# Fitting a nanobody to a nucleotidyl transferase domain

The target is a bacterial polymerase nucleotidyl transferase domain-containing protein.

Target sequence: MNTKLKSLLEELKAGLQSRHGSRLHGVYLYGSYARDEESRDSDVDVLIVLDAIPSYAAEVDRTGALIAALSLKYSVSISRVFVSQRDWTQGQSPFLLNAREEAIAA

Starting nanobody, numbered sequentially like the target: QVQLQESGGGLVQPGGSLRLSCAASGSISSIYATGWYRQPPGKQREWVATIDKDGITDYADSVKGRFAISRDNAKNTVYLQMNDLKPEDTAVYYCNAYTEYKQSWGQGTQVTVSS

Predicted complex (target, then binder):
């Protein structure tokens, strides 16, 4: 993981910790950046594990400013997905199976 | 769509000040953050400052303490106050708005710092 990406993920994790507190169970890099297969136009794919997600739209809104500010600062596109702790540990969808296999803890 | 119009550039002596404006129109309620970038002659575009919709600001090390980003919500305008200008601040300054996971750019405004 290069220095720019490491700094981005550290700031992202700190910002998420400030917003979610004890609800935050993990932040993971996945996708092409986790596989070292990224191109110039690849999104930085981030999976955010929370205790529970009663409203997905609310979590999108809660993090929108943070994601936008870091995307601008680091000149990348950050794509985030929220997953409950239960789904992260037990979910059997093709997405979750693949994400757990390649994910790197931020 | 968001449209951005920069203004306020010009010629200034070292040590001088300028205030850049970035007026937004269109789907402005979808803006999560606005940033300023600059492209010095013969160099790549570089990030300068950001203000998010909650008012949190951040700055590149090269301008911290000299530049201040602010927002006037009534005018849908973001400002970059540039103080203690140096010749190395010479660049075309661009405003950028992050909306709906995409970016909208203005046309740029020239700032020239020369004695």
């Amino acid at each position: 993981m290069n220095t720019k990406l490491k700094s981005l993920l550290e700031e992202l994790k700190a910002g998420l910790q400030s917003r979610h507190g004890s609800r935050l169970h993990g932040v993971y890099l996945y996708g092409s950046y986790a596989r070292d297969e990224e191109s110039r136009d690849s999104d930085v794919d981030v999976l955010i594990v929370l205790d529970a997600i009663p409203s997905y739209a609310a979590e999108v809104d809660r993090t929108g400013a943070l994601i936008a500010a870091l995307s601008l600062k680091y000149s990348v596109s950050i794509s985030r997905v929220f997953v409950s702790q239960r789904d992260w540990t037990q979910g059997q969808s093709p997405f979750l199976l693949n994400a757990r296999e390649e994910a790197i803890a931020a | 769509q968001v449209q951005l119009q920069e203004s306020g550039g010009g010629l200034v002596q070292p040590g001088g000040s300028l205030r850049l404006s970035c007026a937004a129109s269109g789907s402005i309620s979808s803006i999560y953050a606005t940033g300023w970038y600059r492209q010095p002659p013969g160099k790549q575009r570089e990030w300068v400052a950001t203000i998010d919709k909650d008012g949190i600001t951040d700055y590149a090390d090269s301008v911290k303490g000299r530049f201040a980003i602010s927002r006037d919500n009534a005018k849908n305008t973001v400002y970059l106050q540039m103080n203690d200008l140096k010749p190395e601040d010479t660049a075309v300054y661009y405003c950028n708005a992050y909306t709906e996971y995409k970016q909208s750019w203005g046309q740029g405004t020239q700032v020239t710092v020369s004695s």

Every structure and every change in binding described here is a computed prediction, not a measurement.

## The CDR loops and the target helix

The first trial is A33W + T50Y + Y98F. The binder's A33 rests on target A68, T50 on target A69, and Y98 on target A68, S71 and L72, all along one helix. The predicted outcome is a large loss of binding, with no reliable placement on the target. Two small residues become aromatic, so crowding is a plausible cause, though no single mutation can be blamed.

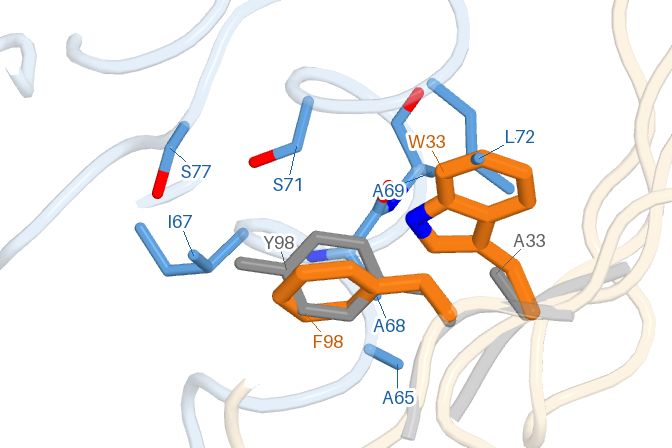
Y98F and A33W, overlaid on the earlier pose near target A68, S71 and L72, with old side chains gray, new ones orange and target residues blue. The close-ups each come from a single predicted structure, whose polar contacts are dashed; the text goes by what most predictions agree on, which may be fewer bonds.

Next comes G35A + D58T + Y101F. Binder G35 grazes target L72, and Y101 grazes target S77 and R80. Binder D58 forms a salt bridge with target K73 while sitting near the like charge of target E11. Once these mutations are introduced, the nanobody is predicted to bind far more weakly, and its pose is uncertain. Threonine cannot make that salt bridge, but the other changes may also contribute.

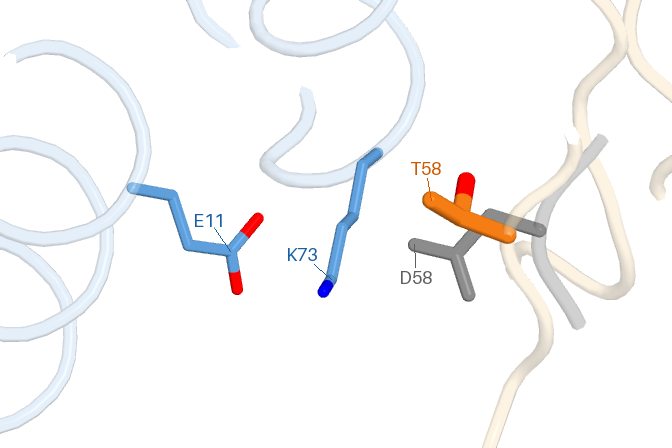
D58T beside target E11 and K73.

T34F + D52K + D58Y changes binder D58 again, along with T34, which brushes target L72, and D52, which lies against target A65. The result is modelled as a far looser binder than the running best, still the starting design. No dependable pose emerges, so the effects of added bulk and altered charge cannot be separated.

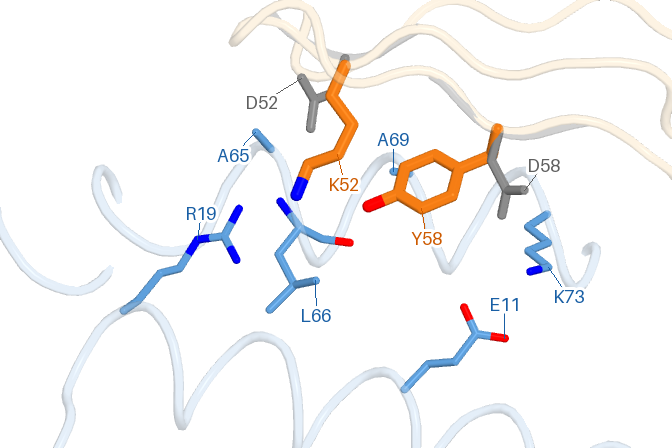
D58Y and D52K, overlaid on the earlier pose near target E11, R19, A65 and K73.

## CDR3 beside target L72

N96I replaces a polar CDR3 residue that sits against target L72. The predicted outcome is a large gain in binding, and this design becomes the running best.

Curiously, I96 only skims target L72. The new contacts are elsewhere: binder A33 reaches target A69, and framework Y37, already hydrogen bonded to the backbone of target L72, also bonds to that of K73. Removing a polar amide from beside a leucine may let the helix settle more comfortably against the nanobody.

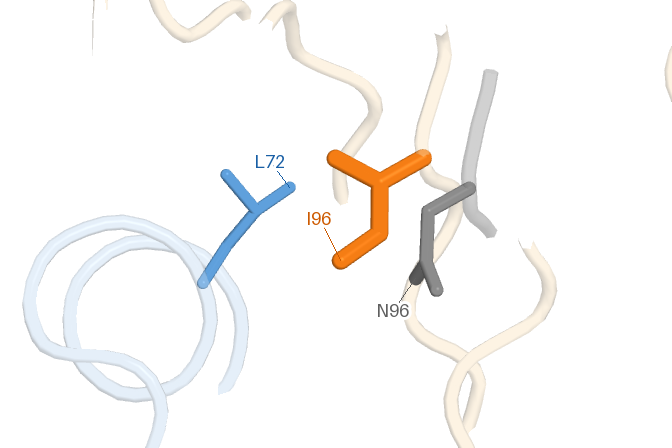
N96I next to target L72.

## CDR2 near target R19, A65 and A69

D54M alters a binder aspartate in light contact with target R19 and A65. With methionine there, predicted binding becomes weaker. M54 still brushes target A65 but no longer reaches R19. The likely cost is the loss of a negative charge near that arginine, an attraction that can act even without close contact.

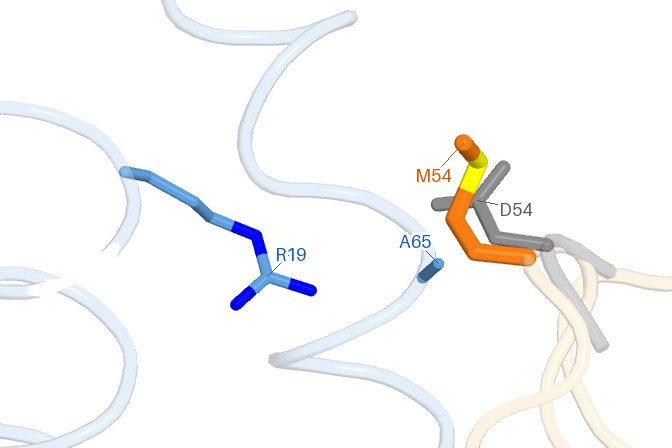
D54M with target R19 and A65.

The next trial evaluates T50M, at the binder threonine resting on target A69. The variant is predicted to be far looser than the running best and has no trustworthy pose. An alanine lets a partner come very close, and there may be no room for a long side chain opposite it. That would also fit the earlier trial containing T50Y.

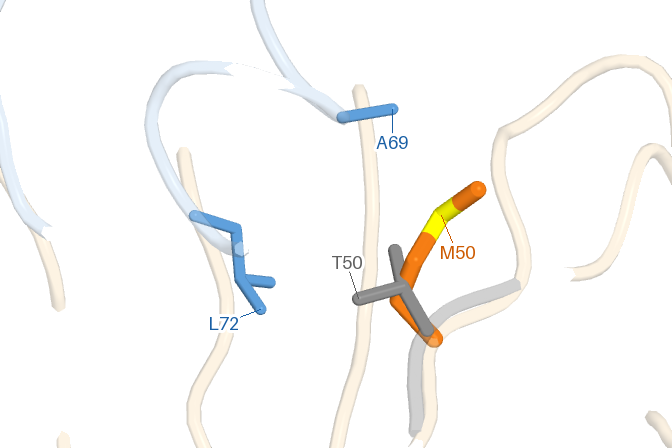
T50M near target A69 and L72.

D54H returns to the binder aspartate at the fringe of target R19 and A65. The computed outcome is a loss of binding. H54 keeps only a faint contact with target A65, and new packing between binder Y101 and target I78 does not compensate. Histidine and methionine differ greatly, but neither is negatively charged, which supports the idea that the charge matters.

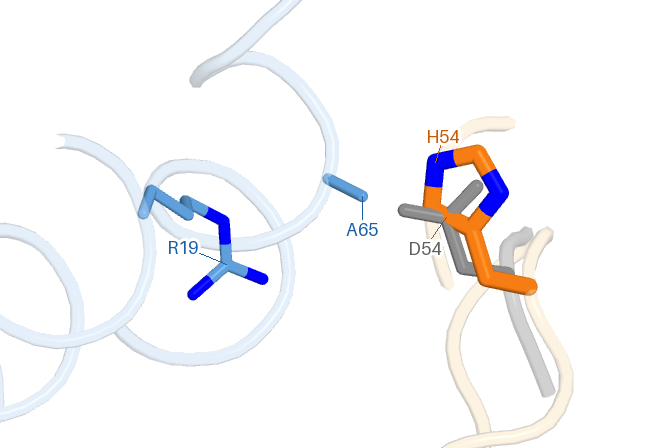
D54H with target R19 and A65.

## CDR1 and CDR2 along the helix

Y32L swaps the CDR1 tyrosine lying over target G64 and A68. Once leucine is introduced, the nanobody is predicted to bind more tightly, and Y32L joins N96I in the running best. L32 touches the same target residues, so the contacts alone do not explain the gain. Glycine and alanine leave a shallow, nonpolar patch on a helix, which leucine may fit better than a broad ring.

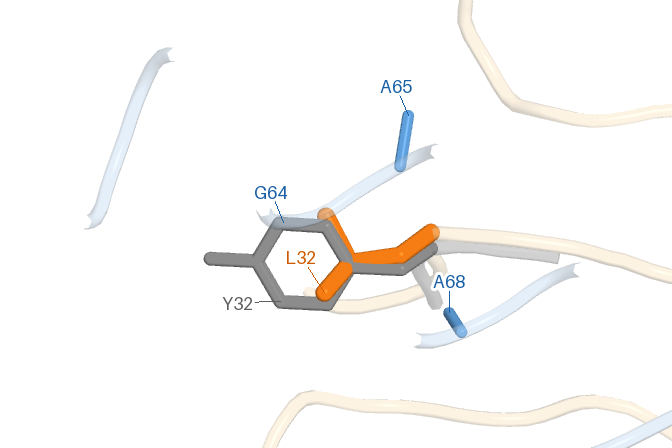
Y32L against target G64, A65 and A68.

Now D58Y is tried alone, at the binder aspartate that pairs with target K73 near E11. The resulting design is expected to bind far more loosely than the running best. Y58 leans on target A69, but the salt bridge is gone and binder A33 loses its own contact with A69. The pairing with target K73 appears to be worth more than any relief from repulsion by E11, consistent with both earlier combinations that removed D58.

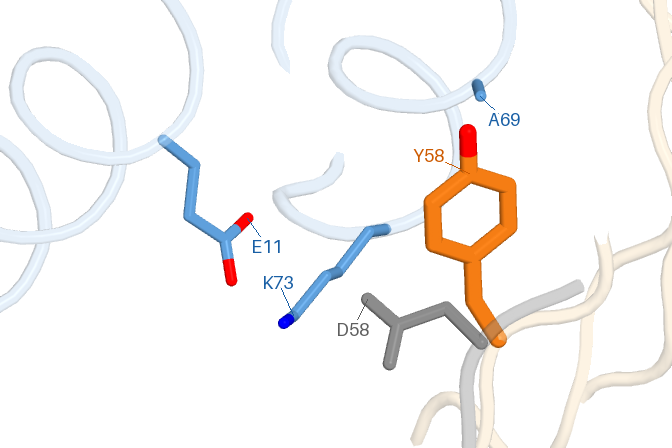
D58Y among target E11, A69 and K73.

K53R lengthens a CDR2 side chain that lies against target A65. The predicted outcome is no real change in binding, so the lysine stays. R53 makes only glancing contact with target D61 and A65. It keeps the positive charge but forms no salt bridge with D61, which may be why it adds nothing.

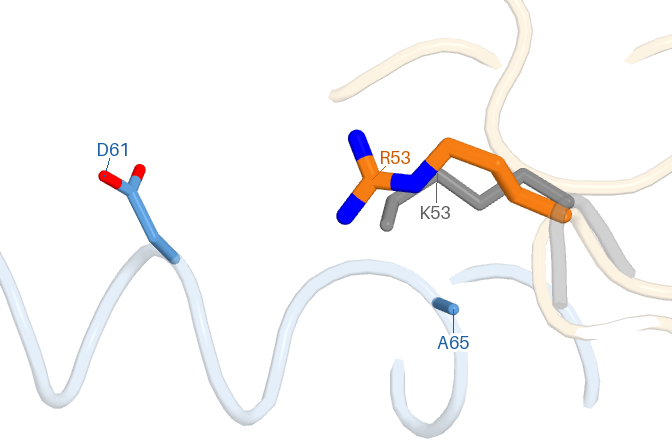
K53R near target D61 and A65.

I28V trims a CDR1 residue that has no lasting contact with the target. The nanobody becomes neither a tighter nor a weaker binder in the prediction, and the mutation is not kept. V28 also stays clear of the target, so one carbon fewer probably matters little here.

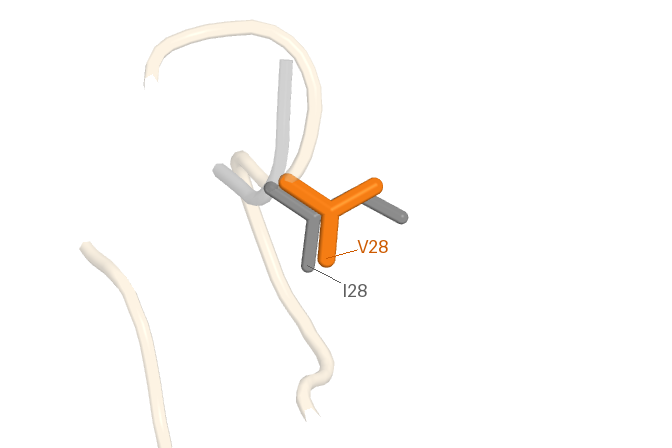
I28V, with no target residue close enough to be drawn.

L32I rearranges the binder side chain covering target G64 and A68. This variant is modelled as far looser than the running best. I32 holds on to target A68 but loses G64. Binder A33 also parts from target A69, and a salt bridge between binder E100 and target R80 disappears. Isoleucine has the same atoms as leucine but branches closer to the backbone, and that shape may disturb how the whole face sits.

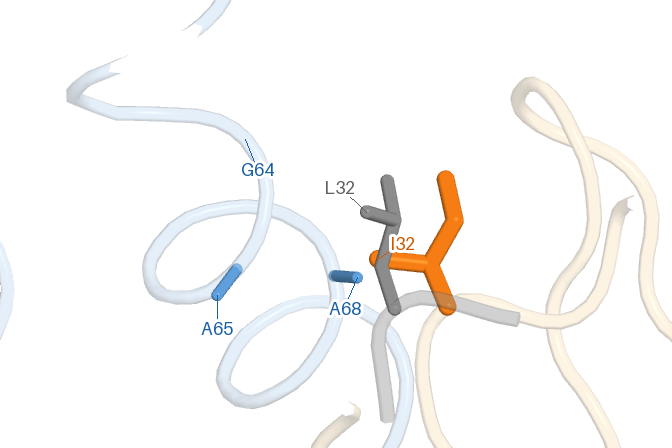
L32I against target G64, A65 and A68.

## CDR3 and CDR1 on the helix face

I28V + Y98M + K102D combines one interface position with two outlying ones. Binder Y98 lies on target S71 and L72, while I28 and K102 make no consistent contact. The predicted outcome is a gain in binding, and all three mutations enter the running best.

M98 covers the same target residues as the tyrosine, and V28 and D102 remain out of contact. Flexible methionine may mould better around target L72, or the charge reversal may help from a distance. I28V did little alone, but this trial cannot assign the credit.

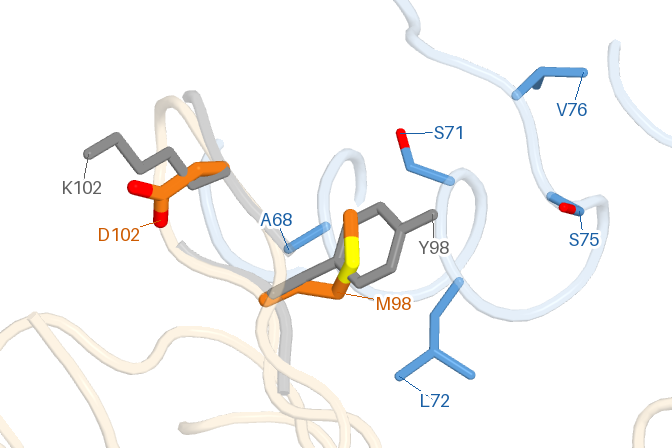
Y98M and K102D, with target residues including A68, S71 and L72.

L32V shortens the binder leucine over target G64 and A68. With valine in place, the nanobody is predicted to be a weaker binder. V32 touches only target A68, and binder M98 loses target S71, although binder K53 gains packing on target A65. Valine and isoleucine both branch early and both miss G64, suggesting that leucine's reach and shape count for more than hydrophobicity alone.

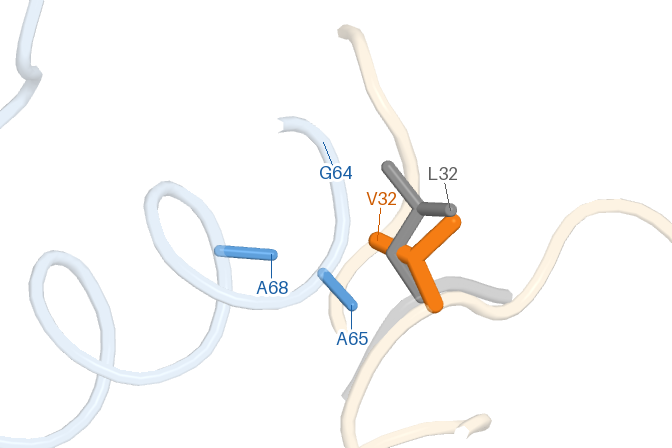
L32V against target G64, A65 and A68.

## CDR2 and its neighbours around target A65

D52E extends the binder aspartate resting on target A65. The variant is predicted to bind about as tightly as the running best and is not carried forward. E52 keeps target A65, adds A69 and forms a salt bridge with R19. These extra contacts bring no clear benefit, perhaps because binder D54 already pairs with that arginine in the running best.

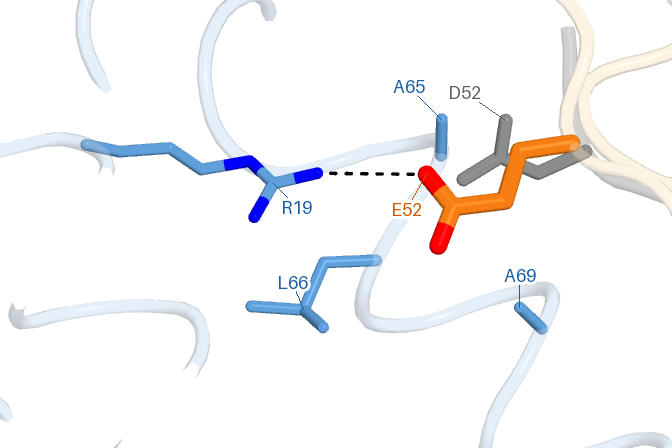
D52E with target R19, A65 and A69.

D52N + D54Y + E100Q replaces three acidic binder residues. D52 sits on target A65, D54 forms a salt bridge with target R19, and E100 forms one with target R80. The computed outcome is a loss of binding. N52 and Y54 both lie against target A65, while Q100 only brushes target V60. Losing the salt bridges is the likely reason, in line with the other replacements of D54, though each mutation's share is unknown.

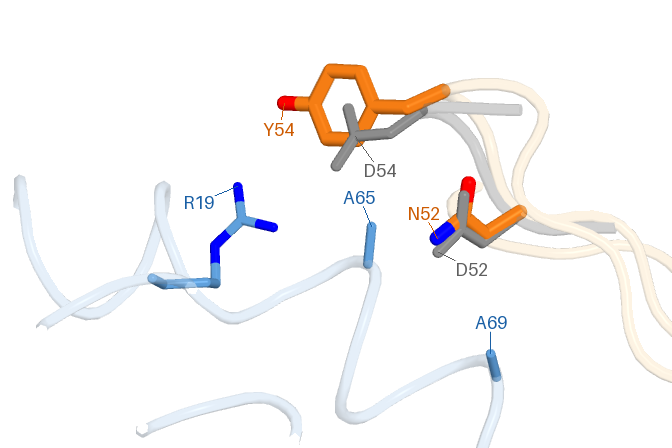
D52N and D54Y near target R19, A65 and A69.

T50P + D52H + I56V falls entirely within CDR2. Binder T50 contacts target A69, D52 contacts target A65, and I56 lightly touches target R19. Once they are replaced, predicted binding becomes far weaker and the pose is unresolved. Proline could distort the backbone and histidine removes a negative charge, but neither is tested alone.

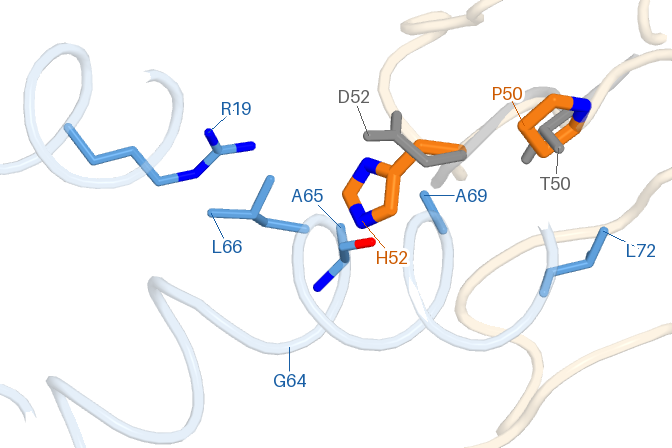
D52H and T50P, overlaid on the earlier pose near target R19, A65 and A69.

A33M + T34S + T50M changes binder A33, which sits on target A68 and A69, T34, which grazes target L72, and T50, which rests on target A69. The design is predicted to be far looser than the running best, with no convincing pose. T50M was very costly alone in an earlier design and may be enough to explain this, although a second methionine could add to the crowding.

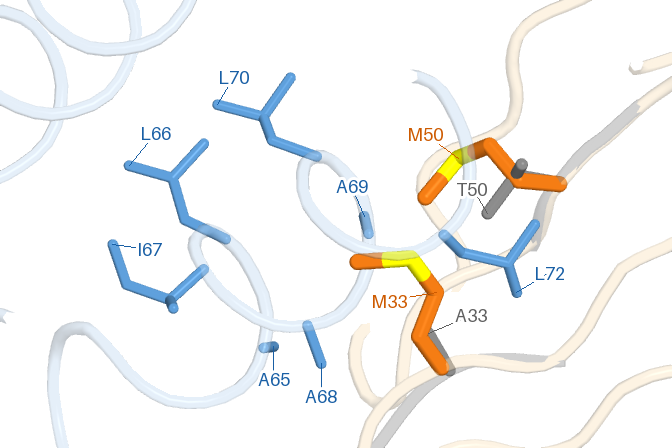
A33M and T50M, overlaid on the earlier pose near target A68, A69 and L72.

## What this target wants from a binder

The best design overall carries I28V + Y32L + N96I + Y98M + K102D. It is predicted to bind far better than the starting nanobody, and its interface is modelled with confidence.

Final sequence: QVQLQESGGGLVQPGGSLRLSCAASGSVSSILATGWYRQPPGKQREWVATIDKDGITDYADSVKGRFAISRDNAKNTVYLQMNDLKPEDTAVYYCIAMTEYDQSWGQGTQVTVSS

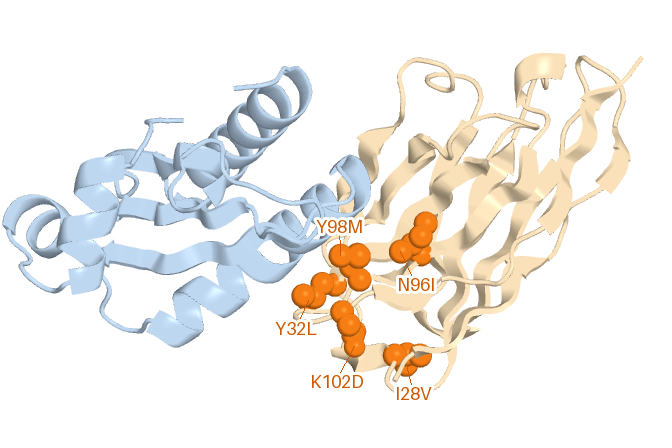
The final complex, with the target pale blue, the binder pale orange and side chains that differ from the start as orange spheres.

The predictions favor a close fit against the target helix from G64 to K73. Leucine at binder position 32 covers target G64 and A68, while the small A33 and T50 meet its alanines. Near target L72, isoleucine is preferred to asparagine at binder position 96, and methionine works at 98, though it was only tried in combination. Framework Y37 hydrogen bonds to the target backbone and W47 lies against target K73, with neither tested by mutation.

Around this core, the predictions favor acidic binder residues facing the target's positive charges: D58 with K73, D54 with R19 and, less directly tested, E100 with R80. Binder position 52 accepts either aspartate or glutamate, and 53 either lysine or arginine. They disfavor removing the charge at binder position 54 or 58, placing isoleucine or valine at 32, and adding bulk at 50 and possibly 33.